Client: My target is an antibiotic biosynthesis monooxygenase from Rhodobacterales: MYARITPYKMKPGSKDAAMKIMDKLKDQIMALPGQHSFLNVLDDKAGSGYVVSTTELSETSPETAEKIKGLWANFASYIEGQPQAHSFEVLADWKR

My starting nanobody is: QVQLVESGGGVVQPGRSLRLSCAASGSVSSIVNMGWYRQAPGKQRELVASITSGIGLTNYADSVKGRFTISRDNSKNTMYLQMNSLKPEDTAVYYCYAVTLVSLGPDSPRFRWYWGQGTQVTVSS

Predicted structure:
Amino acid sequence: MYARITPYKMKPGSKDAAMKIMDKLKDQIMALPGQHSFLNVLDDKAGSGYVVSTTELSETSPETAEKIKGLWANFASYIEGQPQAHSFEVLADWKR
Amino acid sequence: QVQLVESGGGVVQPGRSLRLSCAASGSVSSIVNMGWYRQAPGKQRELVASITSGIGLTNYADSVKGRFTISRDNSKNTMYLQMNSLKPEDTAVYYCYAVTLVSLGPDSPRFRWYWGQGTQVTVSS
């Protein structure tokens, strides 16, 4: 199991707009090849957030990478800077 | 590269309407979001309305919700802001913007912003 973690900065006042966009994109996000889970967390006061996506695939194909960039494009008006994904191996995933 | 040209600004009485246009040219196929900011004298620039290219989702500042409508004509590469029931508080320079997706590097979106020169809207008696 692998995780793709993307730190991002959200423009002030953009939380509600971003949540509307996420609701529209849920099926596309969960249909990505190997997609296992999706978590998006935000400290609204600081505007700092993380997207944590887990996948069974060790690498992202060029086709899947373009789909992911396209999904992020819907947030372009609400994000500061350039979100940069980092890849990790999942060493533990304990749920109740 | 994207160039943006605004038009449709002017002086109008309260309660009247204006329609702003923003014509995009250049690498327009890479535009993923468009919208309008405004800046009144002595105020910070604020987002008025935005529209995504993919899913067509619109968003409005609370101060203009129900009065302003953003739309896009992809065949003309032109975005519009229909401004109804104008108030003196809407007086500002209105700037259109476009955001492009630059495909550089794997797994990471890169966005580039382009701005128009602005068009003055004045609402007064």

Where do they meet?

Consultant: The binder's CDR1 faces the target's A73, A76 and S77, at a helix end and the following loop. CDR2 covers target A17, K20, I21, K24, N74 and Y78, while CDR3 reaches from target K69 and W72 to the strand at A85. Numbering is sequential along each chain, with no antibody scheme. All structures and binding effects here are predictions, not experimental findings.

Client: The first trial is N59H/G105L/S108I/W113I. What happens to binding?

Consultant: Decline, predicted to be large. Originally, binder N59 rests against target A17 and Y78, S108 meets target Q84 and A85, W113 covers target K11 and S77, and G105 grazes target K69. The variant cannot be placed reliably, so contacts cannot identify a culprit. The starting design remains our reference, meaning the best so far.

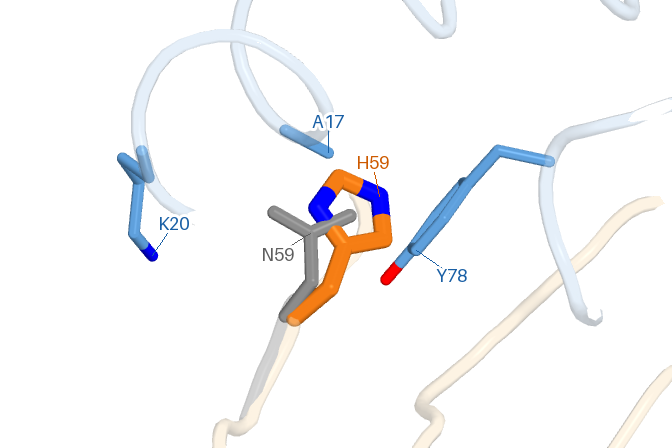
N59H is overlaid on the earlier pose near target A17, K20 and Y78, with the old side chain gray, the new one orange and target residues blue. In every panel, a dashed line is a polar contact in that particular model; the discussion ignores those that don't recur across predictions.

Client: Does binding rise after P109F?

Consultant: Yes, it is predicted to rise. The CDR3 proline lies against target W72 and P83. Phenylalanine keeps both, reaches target K69 and forms a backbone hydrogen bond with P83. Its larger ring and the backbone NH that proline lacks probably help, even though CDR2 loses hydrogen bonds to target K20 and Y78. This becomes the reference.

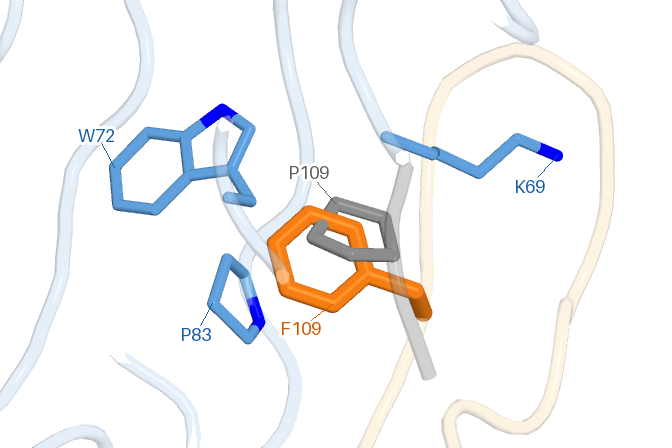
P109F is shown with target K69, W72 and P83.

Client: Is binding lost with N33D/P106S?

Consultant: No, the prediction is a gain. In the reference, CDR1's N33 only brushes target A76 and S77. Aspartate settles against A76 and hydrogen-bonds to both the backbone and side chain of S77, donors that suit a carboxylate. Binder S50 also regains its bond to target Y78. CDR3 position 106 stays marginal, so D33 seems the likelier contributor, though it is not tested alone. Both mutations carry forward.

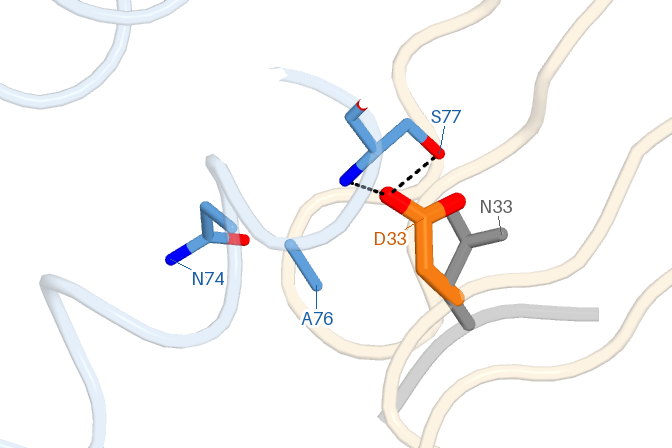
N33D is shown with target N74, A76 and S77.

Client: How would you sum up D107Q/F111I?

Consultant: A steep decline in predicted binding. In CDR3, D107 forms a salt bridge with target R4. Neutral glutamine keeps contact with target A85 but trades that bridge for a hydrogen bond to target T60. Isoleucine at 111 retains target I79 and reaches P83, but leaves A73 and A76. Either loss could matter, and the reference stands.

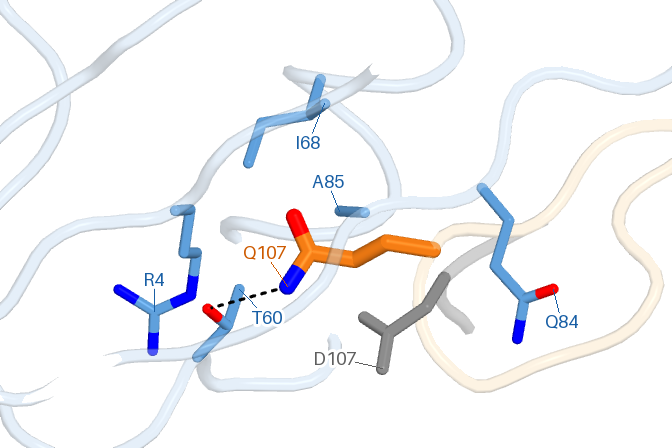
D107Q appears among target R4, T60 and A85.

Client: Does T52A/G54A/G56D/R110Y raise binding?

Consultant: Yes, modelled binding rises, although the contacts don't explain why. Before and after, CDR2 position 52 touches target N74, 54 skims it and 56 has no lasting partner. CDR3 position 110 stays against target Q82. The whole set enters the reference.

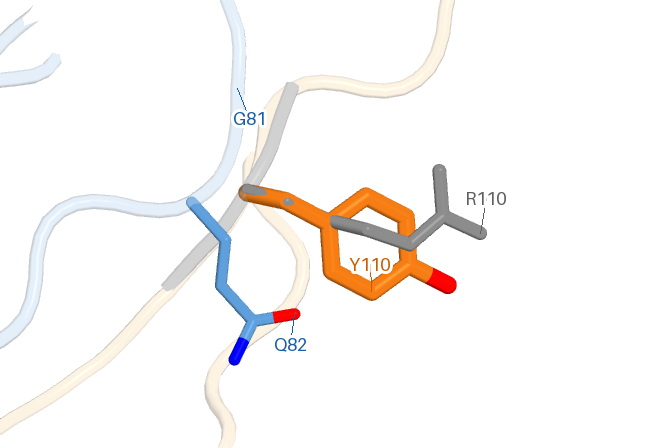
R110Y sits beside target G81 and Q82.

Client: Does I55T cost any binding?

Consultant: Yes, predicted binding declines sharply. This CDR2 isoleucine spans target I21, K24 and N74, whereas the smaller, polar threonine offers just a hydrogen bond to N74. Binder D33 and S50 also lose hydrogen bonds. As a lone mutation, it suggests that nonpolar coverage between these helices is worth more than the new bond. I55 stays.

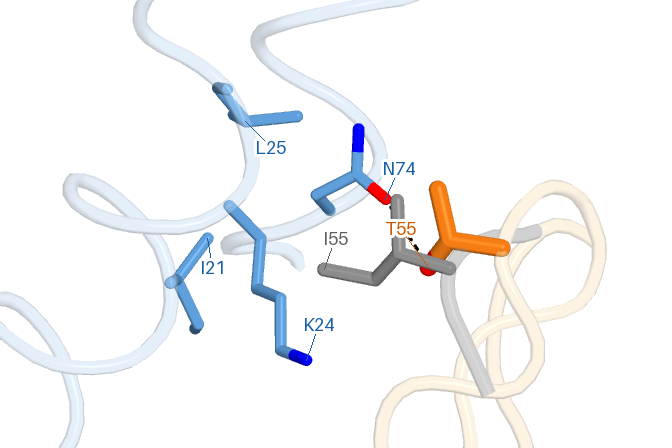
I55T is shown with target I21, K24, L25 and N74.

Client: Give me a verdict on V99I/S103E/S106T/F109L.

Consultant: Decline, in computed binding. Within CDR3, I99 adds contact with target S77, and L109 keeps phenylalanine's partners. E103 turns a hydrogen bond with target K69 into a salt bridge, but approaches the similarly negative target E66. T106 touches target A65 and loses the backbone bond to R4. Repulsion or that lost bond may contribute, and nothing is kept.

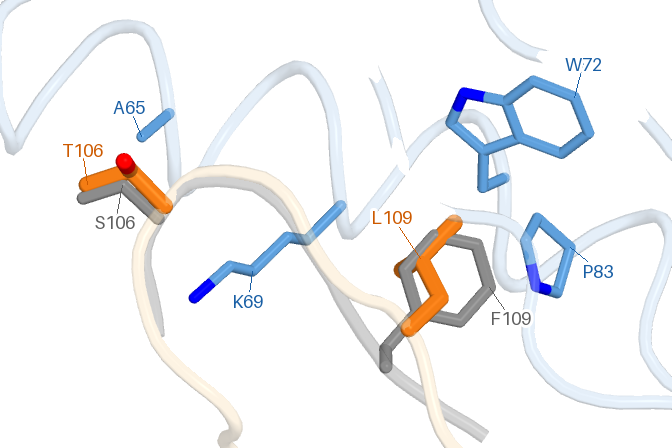
F109L and S106T appear with target A65, K69, W72 and P83.

Client: Does binding go up with V32I/L101V/G105R/D107Y?

Consultant: No, it is predicted to fall a long way. CDR1's I32 adds target G70 and N74 to its contacts. In CDR3, however, the shorter V101 loses target A73, and R105 loses glycine's backbone bond to target K69. Y107 lies against target R4 and bonds to T60, but gives up the salt bridge and the backbone bond with target A85. The added bulk apparently cannot compensate, so the reference holds.

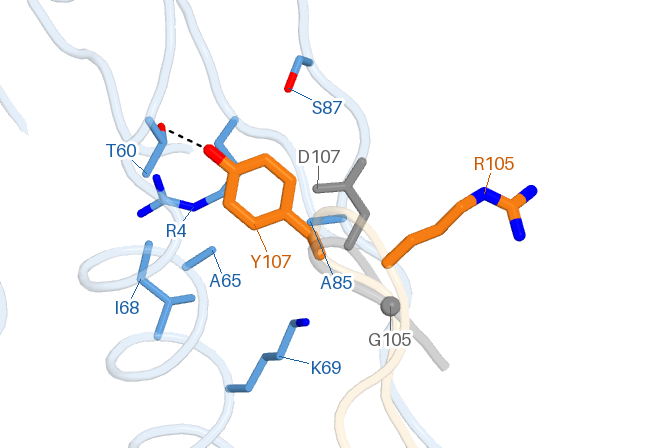
D107Y and G105R appear with target R4, T60, K69 and A85.

Client: Is binding lost with A52I/S103N/S106P/Y110I?

Consultant: Yes, a large loss is expected. Binder I52 adds target I21, N103 bonds to target E66 as well as K69, and I110 stays on target Q82. Position 106 switches its backbone bond from target R4 to K69. Elsewhere, binder D33, Y97 and L101 lose packing, which may signal a shifted fit, but no single cause emerges. The set is dropped.

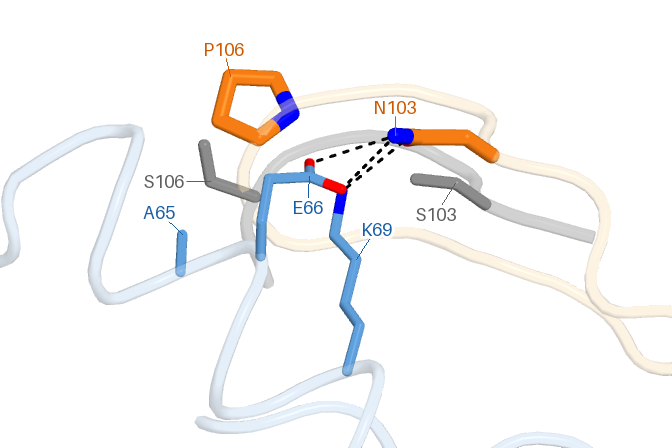
S106P and S103N are shown near target A65, E66 and K69.

Client: What is the short verdict on A54L/W113V?

Consultant: A predicted decline in binding. CDR2's L54 only skims target G70, A73 and N74, much as alanine skims N74. In CDR3, valine loses tryptophan's contacts with target K11 and S77. Removing a broad aromatic side chain may be the cost, though the mutations are not separated. Neither is kept.

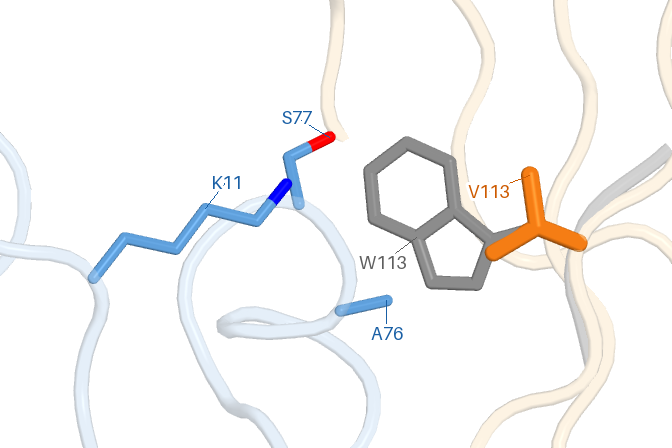
W113V is shown with target K11, A76 and S77.

Client: Does binding rise after T58Y/S106Y/F111V/W113N?

Consultant: No, computed binding falls heavily. Binder Y58 loses the backbone bond to target K20, and Y106 exchanges its bond to target R4 for contact with P62, A65 and E66. V111 gains a backbone bond to target G81 but leaves A73 and A76, as isoleucine does there. N113 replaces tryptophan's packing with a hydrogen bond to target K11. Losing both original aromatic side chains plausibly contributes. The reference is unchanged.

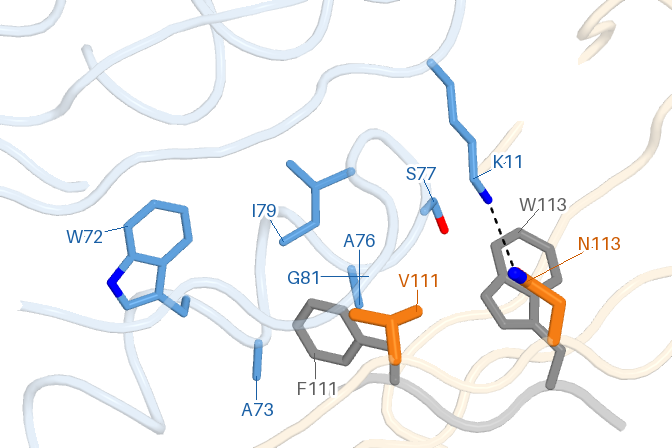
F111V and W113N appear with target K11, A73, A76, I79 and G81.

Client: Is any binding lost with V32Y/D33N/I55E/D107Y?

Consultant: Yes, a great deal, by prediction. Binder Y32 adds target G70, but N33 trades the bond to target S77's backbone for one to N74's. E55 hardly reaches target K24 despite their opposite charges, and Y107 again forfeits the salt bridge with target R4. These changes echo earlier setbacks, although their shares are unknown. None carries forward.

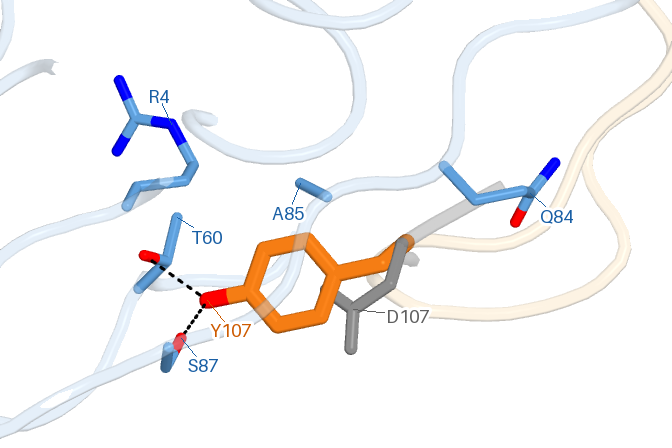
D107Y is shown with target R4, T60, A85 and S87.

Client: What does S53V/T58P/V99T do?

Consultant: Improvement, in modelled binding. CDR2 position 53 still has no stable target partner, P58 keeps the backbone bond to target K20, and CDR3's T99 rests on target A76 just as valine does. Proline might stiffen CDR2 usefully, but the contacts leave the gain unexplained. This is the new reference.

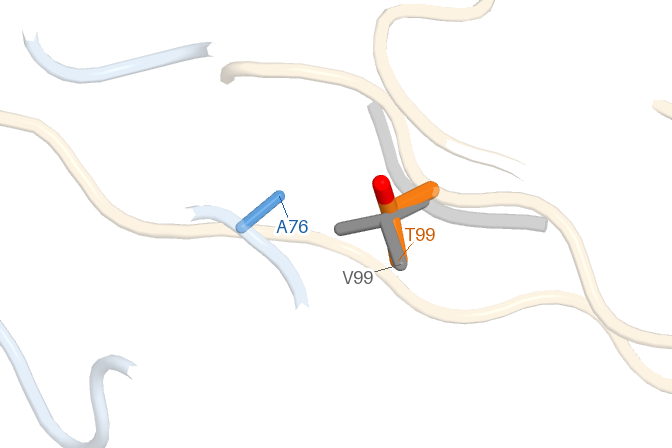
V99T sits beside target A76.

Client: Does T99A/S106P/W113F increase binding?

Consultant: No, predicted binding stays about flat. Binder A99 retreats to the edge of target A76, and P106 keeps the backbone bond to target R4. F113 leaves target S77 and only brushes K11 and A76. Close contact from binder 99 and 113 thus seems dispensable here, and proline at 106 can be tolerated. The reference stays.

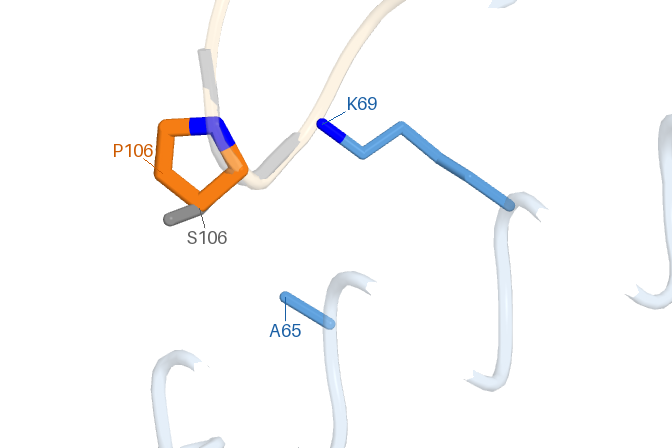
S106P is shown near target A65 and K69.

Client: Is binding lost with D33R?

Consultant: Yes, it is expected to decline. Arginine bonds to the backbone of target N74 and A76 and touches Y78, but gives up aspartate's bonds to target S77. Binder S50, A52 and N59 lose contacts too. This spot appears to suit a short hydrogen-bond acceptor better than a long donor, and D33 remains.

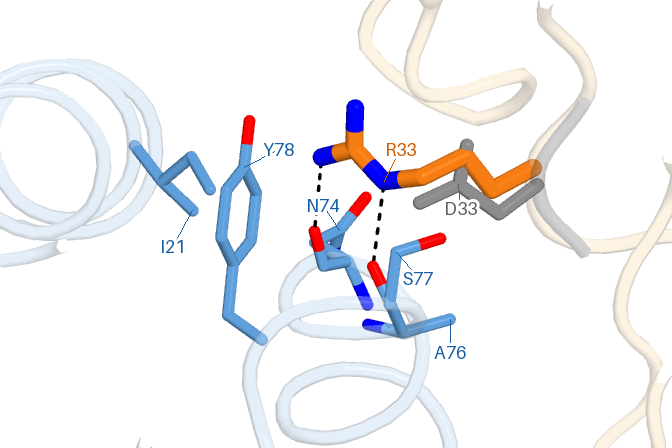
D33R appears among target N74, A76, S77 and Y78.

Client: Briefly, what is the consequence of D33N/A52E?

Consultant: A large predicted decline in binding. Binder N33 holds target S77's side chain but loses its backbone. E52 stays against target N74 and also bonds to S77, while binder S50 loses target Y78. Glutamate may crowd this polar network, but its effect cannot be separated from the reversion at 33. Both are discarded.

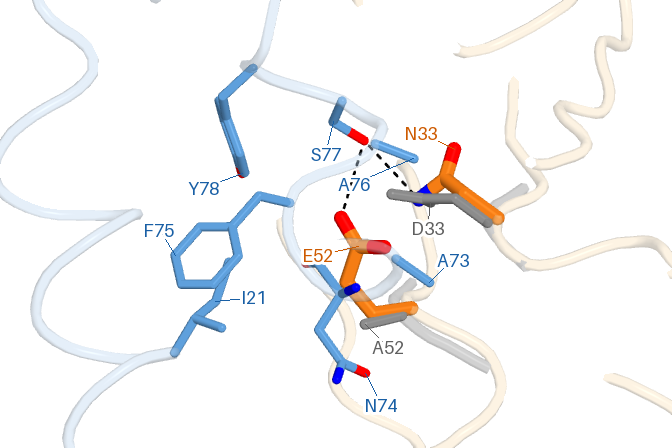
A52E and D33N appear with target N74, A76, S77 and Y78.

Client: Does binding rise after P58D/S103D/D107V/Y110H?

Consultant: No, modelled binding falls. Binder D58 preserves the backbone bond to target K20. D103, like glutamate earlier, pairs with target K69 but sits near the negative E66. V107 swaps target R4 and A85 for nonpolar contact with A65 and I68, and H110 lets go of target Q82. Several changes could be responsible, and the reference stands.

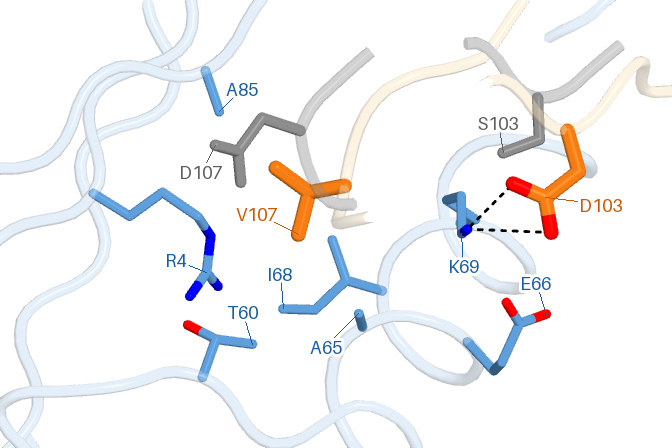
D107V and S103D are shown with target R4, A65, E66, I68, K69 and A85.

Client: Which design comes out best overall?

Consultant: The one carrying N33D/T52A/S53V/G54A/G56D/T58P/V99T/P106S/P109F/R110Y. It is predicted to bind far better than the start, with a confidently modelled interface.

Its sequence is: QVQLVESGGGVVQPGRSLRLSCAASGSVSSIVDMGWYRQAPGKQRELVASIAVAIDLPNYADSVKGRFTISRDNSKNTMYLQMNSLKPEDTAVYYCYATTLVSLGSDSFYFRWYWGQGTQVTVSS

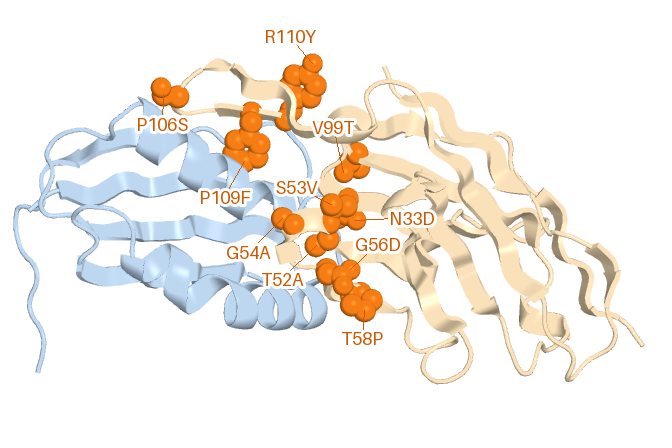
The final complex has the target in pale blue and the binder in pale orange, with side chains that differ from the start as orange spheres.

Client: So what does this target want from a binder?

Consultant: The clearest evidence comes from single mutations. The predictions favor phenylalanine at binder 109 against target K69, W72 and P83, nonpolar isoleucine at 55 between target K24 and N74, and aspartate at 33 to accept hydrogen bonds from target S77.

Less directly, combined mutations point to aspartate at binder 107 for target R4, and phenylalanine at 111 over target A73, A76 and I79. They also lean toward a small residue at binder 52, serine at 103 and an aromatic at 113.

The predictions disfavor polar replacements at binder 55, arginine at 33, smaller aliphatic residues at 111, removing the charge at 107, and acids at 103, where target E66 lies beside K69. They favor keeping the central contacts intact over trading them for new ones nearby.